Interviewer: The target is a DUF309 domain-containing protein from Megalodesulfovibrio gigas: MLLQAVAAFNARAYWDCHYLLEPLWLADRNPTRDFFKGLIQVAGGLYHVDRNNRAGAVSLLHKGPAYLRPFAPQCQGLDVAACRIQAAAVLEFVQAVPPALPLPALPDTLRPRL

The starting binder is an antibody Fv: VH: EVQLVESGGGLIQPGGSLRLSCVVSGFTLSNYIMSWIRQAPGKGLEWVSVIYTLGYTYYADSVKGRFTISRDSSQNTLYLQMNSLRAEDTAVYYCARISSSDSAWGQGTLVTVSS VL: DIQMTQSPSPLSASVGDRVTITCQASQDVEGFLNWYQQKPGKAPKLLIHDTFQLQAGVPSRFSGSGSGTDFTFTISSLQPEDIATYYCQQSFTARATFGGGTKVEIK

Structure prediction before any mutation:
Amino acid sequence: MLLQAVAAFNARAYWDCHYLLEPLWLADRNPTRDFFKGLIQVAGGLYHVDRNNRAGAVSLLHKGPAYLRPFAPQCQGLDVAACRIQAAAVLEFVQAVPPALPLPALPDTLRPRL
Amino acid sequence: EVQLVESGGGLIQPGGSLRLSCVVSGFTLSNYIMSWIRQAPGKGLEWVSVIYTLGYTYYADSVKGRFTISRDSSQNTLYLQMNSLRAEDTAVYYCARISSSDSAWGQGTLVTVSS
Amino acid sequence: DIQMTQSPSPLSASVGDRVTITCQASQDVEGFLNWYQQKPGKAPKLLIHDTFQLQAGVPSRFSGSGSGTDFTFTISSLQPEDIATYYCQQSFTARATFGGGTKVEIK
């Protein structure tokens, strides 16, 4: 269910969030399919930030907000506009780190919440 | 400690049925994504089926409509019901627990489909 | 499903050699790419998850790299105990398809 995925996201359990959302994404035959995909990609991007995978983080934190754009400002009880802004802030943080250096821990003030 | 033990393999004729079991210990079965993977003799690994924590199931195209993944949380057992077996289903079948930073596999059980 | 193409298919090398195996996905797997080792008669063993993250107890001579659709697995100095077949696997989706495998032999 979406609520369980949101709880996982807010607990920083991004891998769990990804696989809680995947069945919703695969079952949806409507344009809202992209809402679930966008959430999966934001969660996956944050997962990669925490695992020092810069390329994965940049890719997903770019793609996820783009998939979510049509569902701003709000979709299914979630503040999509805020999610897009917060994901963009994390992407900017990651891109400011020189590529030769490992990603530092993401500051708590930058952690997105759904 | 995490353990997965497959059983139920054997020799069967084409068109027959088998049910594979995977008894798990050291974790709660329904809290994890569980998968069946097979390997034909001398061949590579092939994903067969998956059951998600919320009970959604998916299958490889080659087995869809013939195989059913299920679980019994009270017995900590994952199942693969295999119907309408074909020669190309001959393989060692593994069950696997999937998580973010590891993957726990059983030892495998051999299914041979031959006339 | 996401197709995984692995090369070389068989590989022979000497002890001490640097061994490189490549894996190409039919679409972007977003860094969710794993490497397994399988010795004859045994279940596969996960060595590397998420492109480059070594599993606990895996020797540092093993490494992974790549992004997008193109990934590389490297053994910096081949040892006799590294004789095995190696598989890549995408885990971006739970339909977690495998590459065809690379059998590594000592010549």

Where do they meet?

Designer: On a mostly helical surface. Heavy-chain residues are prefixed H:, light-chain residues L:, and target residues have no prefix; numbering runs sequentially along each chain. The heavy chain covers Trp15, Tyr19 and Pro23, while the light chain reaches from His18 and Glu22 across Tyr47 to Arg51 and Lys63. Every structure and effect on binding here comes from prediction rather than laboratory measurement.

Interviewer: Does the first step, H:T53K + L:T93L, damage the interface?

Designer: No, it is predicted to benefit binding, and both changes enter the running best. In CDR-H2, H:Thr53 only grazes Leu20, whereas lysine forms a salt bridge with Asp16. In CDR-L3, leucine rests against Glu22 as threonine did. L:Glu30 also trades Lys63 for Lys37 and Gln41. The new charge pair at Asp16 is a plausible cause, though neither change is tested alone.

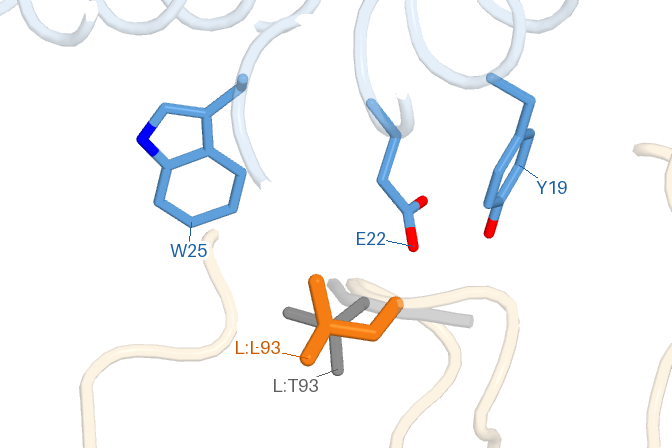
L:T93L near Tyr19, Glu22 and Trp25, with the old side chain gray, the new one orange and target residues blue. Only one of the repeated predictions is pictured each time, with dashes for its possible hydrogen bonds; the discussion ignores those that don't recur across predictions.

Interviewer: Does L:F32S + L:S91V impair binding?

Designer: Yes, severely in the prediction. L:Phe32 in CDR-L1 lies against Tyr47 and His48, and serine loses both. Valine in CDR-L3 keeps the backbone hydrogen bond to Tyr19 and reaches Trp15, but H:Ile33 and H:Ile98 lose that tryptophan. Both the missing ring and crowding around Trp15 could contribute.

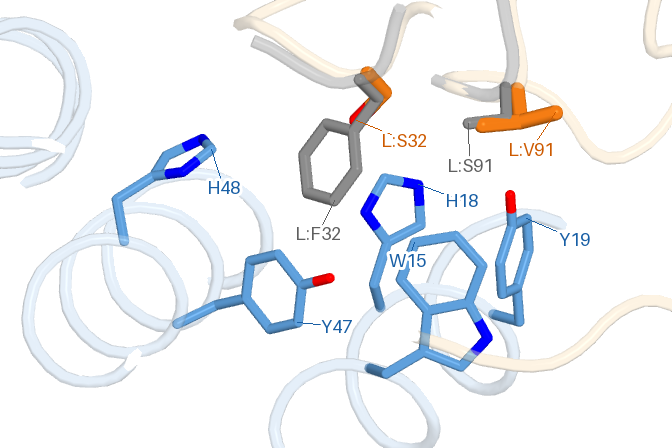
L:F32S + L:S91V beside Trp15, Tyr19, Tyr47 and His48.

Interviewer: Does H:S103F + L:S91F tend to improve or spoil binding?

Designer: It tends to spoil predicted binding. Neither residue at H:103, in CDR-H3, makes lasting contact. L:Phe91 keeps the Tyr19 bond and leans on Trp15, while H:Ser100 loses its backbone hydrogen bond to Tyr47. Added bulk at L:91 may unsettle its neighbours.

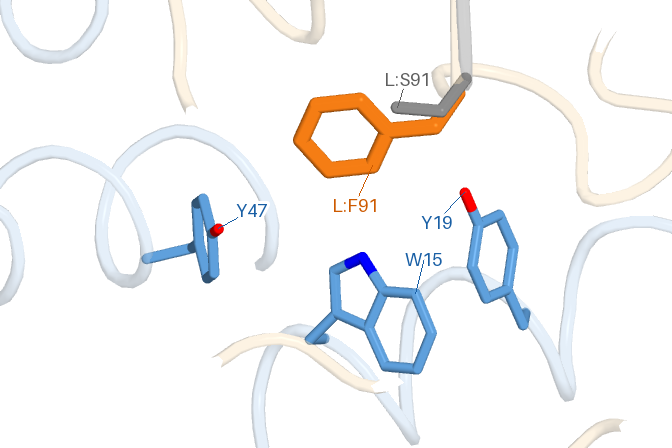
L:S91F with Trp15, Tyr19 and Tyr47.

Interviewer: Consider H:S100I + L:T51V. Does it raise, lower or preserve binding?

Designer: It preserves modelled binding, and the running best stands. H:Ser100 in CDR-H3 touches Trp15 and hydrogen-bonds to Tyr47 and Arg51. Isoleucine gives up those bonds but nestles against both Trp15 and Tyr47, perhaps an even trade. L:Val51 merely brushes Asn53, where threonine had no regular partner.

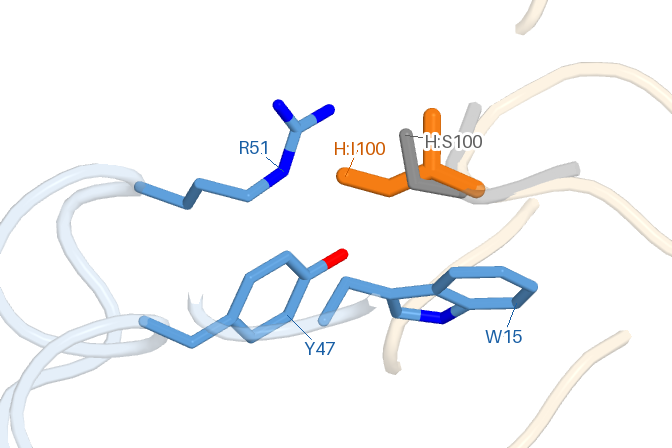
H:S100I among Trp15, Tyr47 and Arg51.

Interviewer: Evaluate the effect of H:I33F + H:Y56I on affinity.

Designer: Predicted affinity increases, and both changes join the running best. H:Phe33 in CDR-H1 meets Trp15 and Tyr19 as isoleucine did, and H:Ile56 in CDR-H2 keeps tyrosine's contacts with Met1 and Pro23. H:Tyr52 lets go of Glu22 and Pro23. A ring may fit the aromatic pair better, but the contacts alone don't explain the gain.

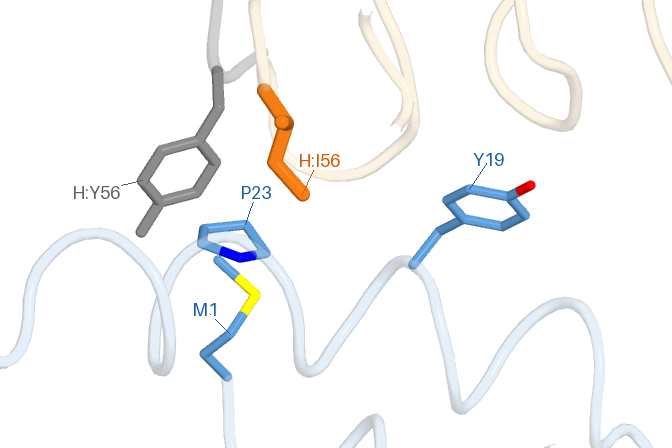
H:Y56I near Met1, Tyr19 and Pro23.

Interviewer: Would H:Y52S + L:G31E harm the interface?

Designer: Yes, predicted binding suffers badly. H:Tyr52 now hydrogen-bonds to Asp16 and lies against Tyr19. Serine does neither, and nearby CDR-H2 contacts with Met1, Gln4 and Pro23 disappear. In CDR-L1, glycine skims His48, while glutamate skims Ser59 and Leu60, adding a charge with no partner. Either change could be responsible.

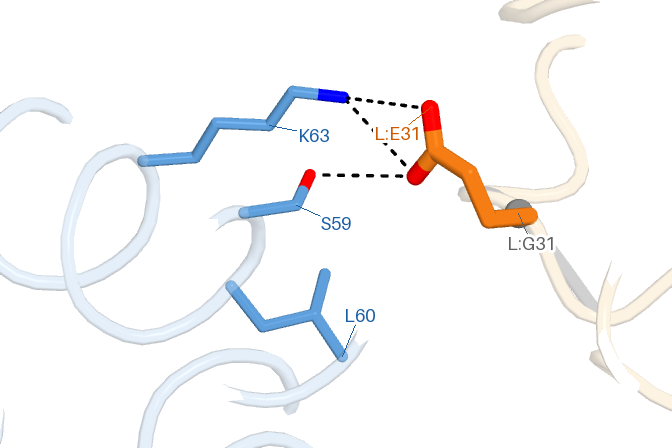
L:G31E near Ser59, Leu60 and Lys63, with the old binder laid onto the new pose.

Interviewer: Is binding impaired by H:K53R + H:S100E?

Designer: Yes, modelled binding is impaired. Arginine keeps the salt bridge to Asp16. Glutamate stays against Trp15 and Tyr47 and forms a salt bridge with Arg51, replacing serine's hydrogen bonds to Tyr47 and Arg51. Elsewhere, contacts with Gln4 and His48 go. Placing a carboxylate among aromatic rings may cost more than the new bridge repays.

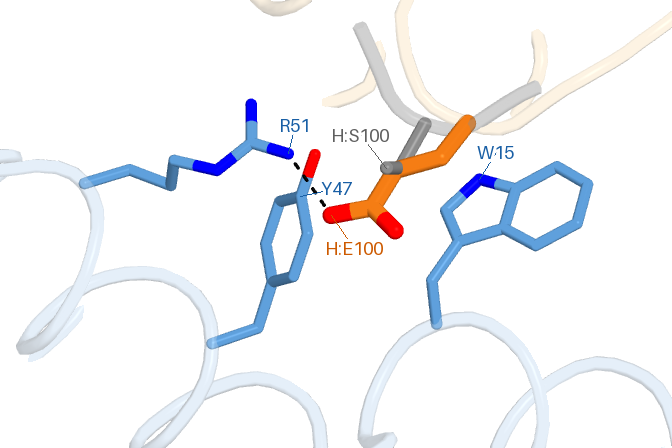
H:S100E with Trp15, Tyr47 and Arg51.

Interviewer: Does H:Y58I + L:F52D help or hurt?

Designer: It hurts predicted binding greatly. H:Tyr58 lightly touches Glu22, Pro23 and Leu26, and L:Phe52 in CDR-L2 rests on Asn53. Neither replacement holds any contact, and H:Ser100 loses a hydrogen bond to Arg51. Stripping cover from both edges of the site may be the problem.

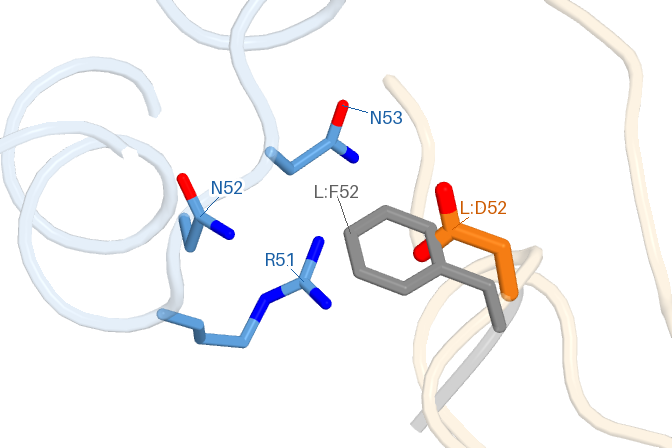
L:F52D beside Arg51, Asn52 and Asn53.

Interviewer: Take H:S30R + L:S91D. Does binding rise, fall or hold?

Designer: It falls in the prediction. H:30, in CDR-H1, stays clear of the target either way, and L:Asp91 retains the backbone bond to Tyr19, so the contacts offer no explanation. Aspartate may be awkward near Trp15 and Tyr19 because a charge is costly to shield from water.

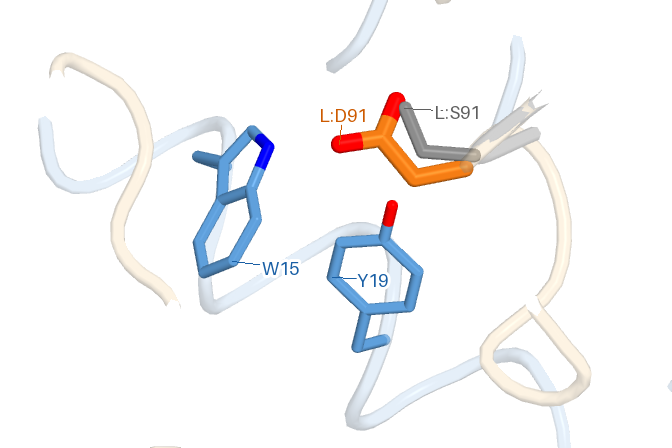
L:S91D next to Trp15 and Tyr19.

Interviewer: What is the effect of L:D50A + L:F92L on affinity?

Designer: Computed affinity decreases sharply. L:Asp50 in CDR-L2 hydrogen-bonds to Tyr47 and forms a salt bridge with Arg51; alanine touches both but can make neither bond. L:Phe92 in CDR-L3 lies against His18 and Trp25, with a backbone bond to His18, whereas leucine only grazes His18, Tyr19 and Glu22. Two likely anchors go together, so their shares are unknown.

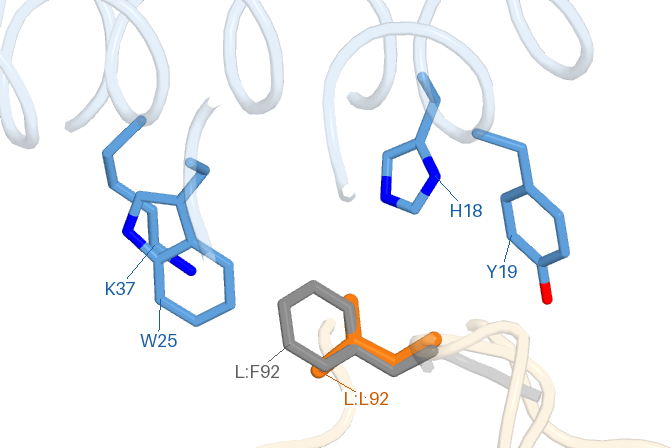
L:F92L near His18, Tyr19, Trp25 and Lys37.

Interviewer: Does L:D28E + L:F52V damage the interface?

Designer: No, predicted binding holds, and the running best is unchanged. Glutamate in CDR-L1 keeps aspartate's salt bridge to Lys63, and valine takes over phenylalanine's contact with Asn53, so a ring seems unnecessary there. L:Asp50 loses its bridge to Arg51 with no evident net cost.

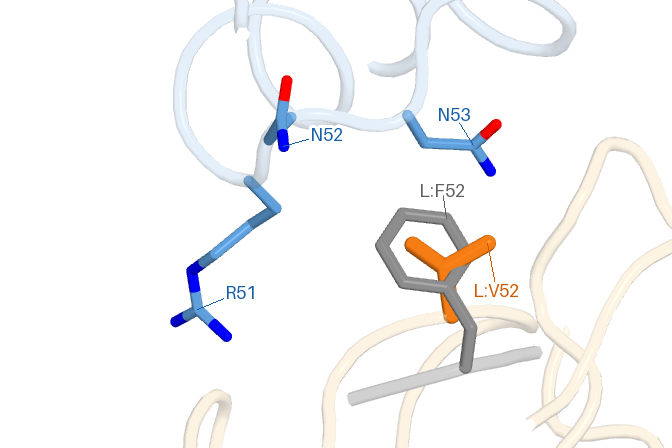
L:F52V beside Arg51, Asn52 and Asn53.

Interviewer: Does H:Y52Q + H:S101R impair binding?

Designer: No, it improves predicted binding, and both changes pass into the running best. Glutamine loses tyrosine's bond to Asp16 and only brushes Tyr19, while CDR-H2 contacts with Met1, Gln4 and Pro23 thin out. In CDR-H3, H:Ser101 hardly reaches Arg51, but arginine lies against it despite their like charges. Arginines can stack their flat ends, which might help, but the contacts leave this gain largely unexplained.

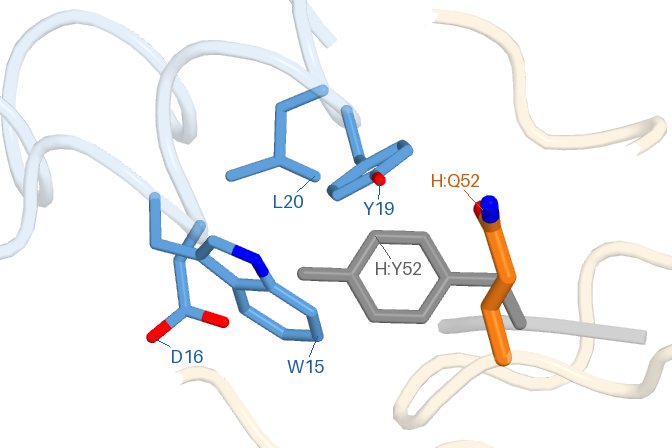
H:Y52Q with Trp15, Asp16, Tyr19 and Leu20.

Interviewer: Does H:I56V + L:G31Q tend to improve or spoil binding?

Designer: It seems to do neither in the prediction, so it isn't kept. Valine touches Pro23 where isoleucine touches Met1. Glutamine reaches much further than glycine, hydrogen-bonding to Asn53 and meeting Ala55 and Gly56. Meanwhile L:Glu30 swaps Lys37 and Gln41 for Ser59 and Lys63, and L:Phe92 leaves Trp25. Gains and losses may cancel.

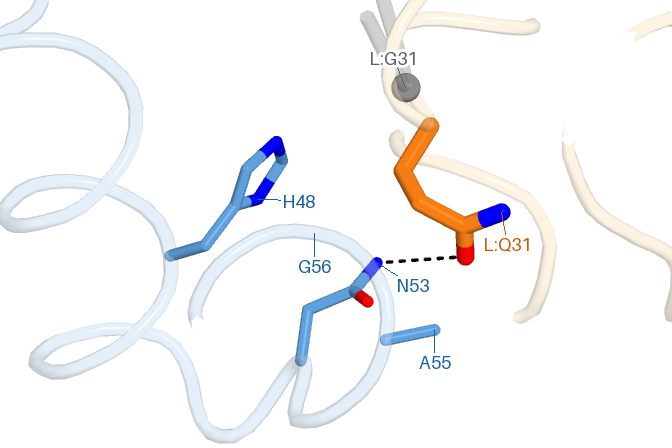
L:G31Q near His48, Asn53, Ala55 and Gly56.

Interviewer: Consider H:S100G + L:S91L. Which way does binding move?

Designer: The pair lowers modelled binding steeply. Glycine keeps only faint contact with Trp15 and Tyr47, losing serine's backbone bonds to Tyr47 and Arg51, perhaps through a looser loop. Leucine keeps the Tyr19 bond and presses on Trp15, which H:Phe33 loses. As with valine and phenylalanine, reaching Trp15 from L:91 coincides with another contact failing.

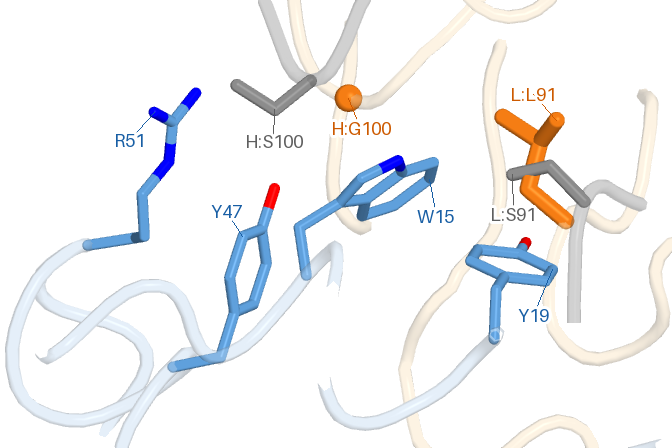
H:S100G + L:S91L among Trp15, Tyr19, Tyr47 and Arg51.

Interviewer: Evaluate H:K53N + L:G31E.

Designer: Predicted affinity drops a long way. Asparagine reduces the Asp16 salt bridge to a hydrogen bond. Glutamate skims His48, Gly56 and Ser59, again without a charge partner, and Arg51 loses its bonds to H:Ser100 and L:Asp50. Since glutamine is tolerated at L:31, charge looks more suspect than size, though the lost lysine may matter too.

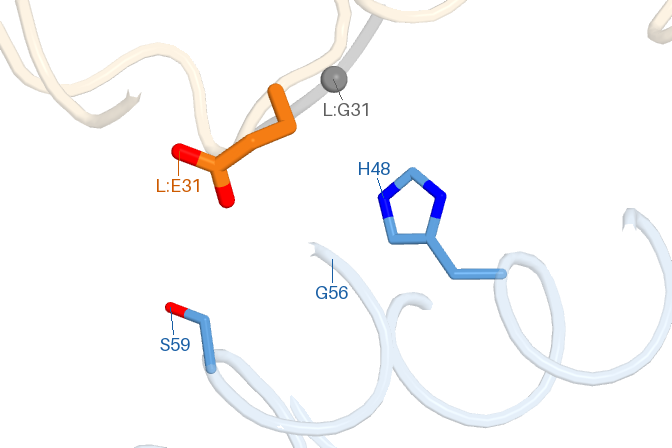
L:G31E near His48, Gly56 and Ser59.

Interviewer: Would H:I56A + L:F32Y weaken the interface?

Designer: No, binding is predicted to hold, and the running best stays. Alanine gives up isoleucine's contact with Met1. Tyrosine keeps the ring against Tyr47 and adds His18, while L:Ala94 slips off Tyr19. Unless these effects offset each other, H:56 matters little and either ring serves at L:32.

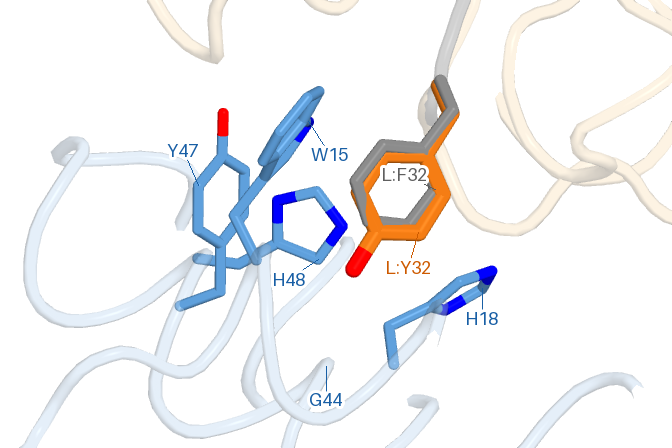
L:F32Y with Trp15, His18, Tyr47 and His48.

Interviewer: Does H:F33I + H:Q52R impair binding?

Designer: Yes, predicted binding is heavily impaired. Returning to isoleucine at H:33 keeps Tyr19 but loses Trp15. Arginine trades glutamine's light touch on Tyr19 for Pro23 and forms no salt bridge. This fits a preference for phenylalanine at H:33, although the added charge could share the blame.

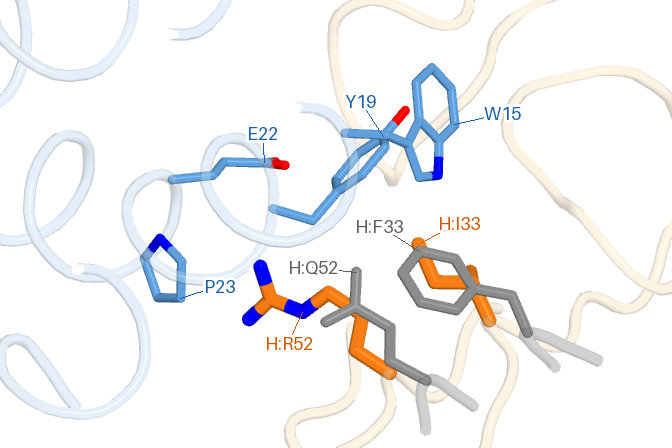
H:F33I + H:Q52R near Trp15, Tyr19, Glu22 and Pro23.

Interviewer: Which design is best overall?

Designer: The one carrying H:I33F + H:Y52Q + H:T53K + H:Y56I + H:S101R + L:T93L. It is predicted to bind far better than the start, with a confidently modelled interface.

Its sequence is: VH: EVQLVESGGGLIQPGGSLRLSCVVSGFTLSNYFMSWIRQAPGKGLEWVSVIQKLGITYYADSVKGRFTISRDSSQNTLYLQMNSLRAEDTAVYYCARISSRDSAWGQGTLVTVSS VL: DIQMTQSPSPLSASVGDRVTITCQASQDVEGFLNWYQQKPGKAPKLLIHDTFQLQAGVPSRFSGSGSGTDFTFTISSLQPEDIATYYCQQSFLARATFGGGTKVEIK

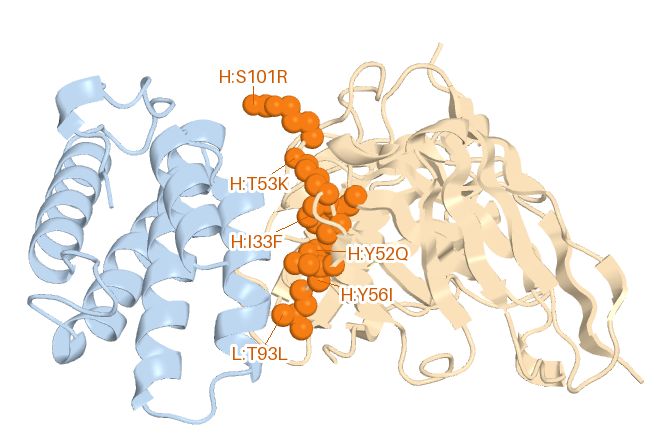
The whole final complex, with the target pale blue, the binder pale orange and side chains that differ from the start as orange spheres.

Interviewer: What does this target want from a binder?

Designer: Since every step pairs two changes, individual preferences are inferences. The predictions favor a well-covered aromatic centre: phenylalanine at H:33 on Trp15 and Tyr19, a ring at L:32 on Tyr47, and phenylalanine at L:92 on His18 and Trp25. Serine suits L:91, whose backbone bonds to Tyr19, and serine or isoleucine suits H:100.

Around that centre, they favor lysine at H:53 for Asp16, aspartate at L:50 for Tyr47 and Arg51, and acidic residues at L:28 and L:30 for Lys63 and Lys37. Glutamine at H:52 and arginine at H:101 do well as a pair, for unclear reasons. H:56 accepts various aliphatic side chains, and L:52 accepts phenylalanine or valine.

The predictions argue against bulk or negative charge at L:91, glycine or glutamate at H:100, acidic residues at L:31 or L:52, and removing the central rings. A new contact is not enough to improve predicted binding, especially when an existing one is lost alongside it.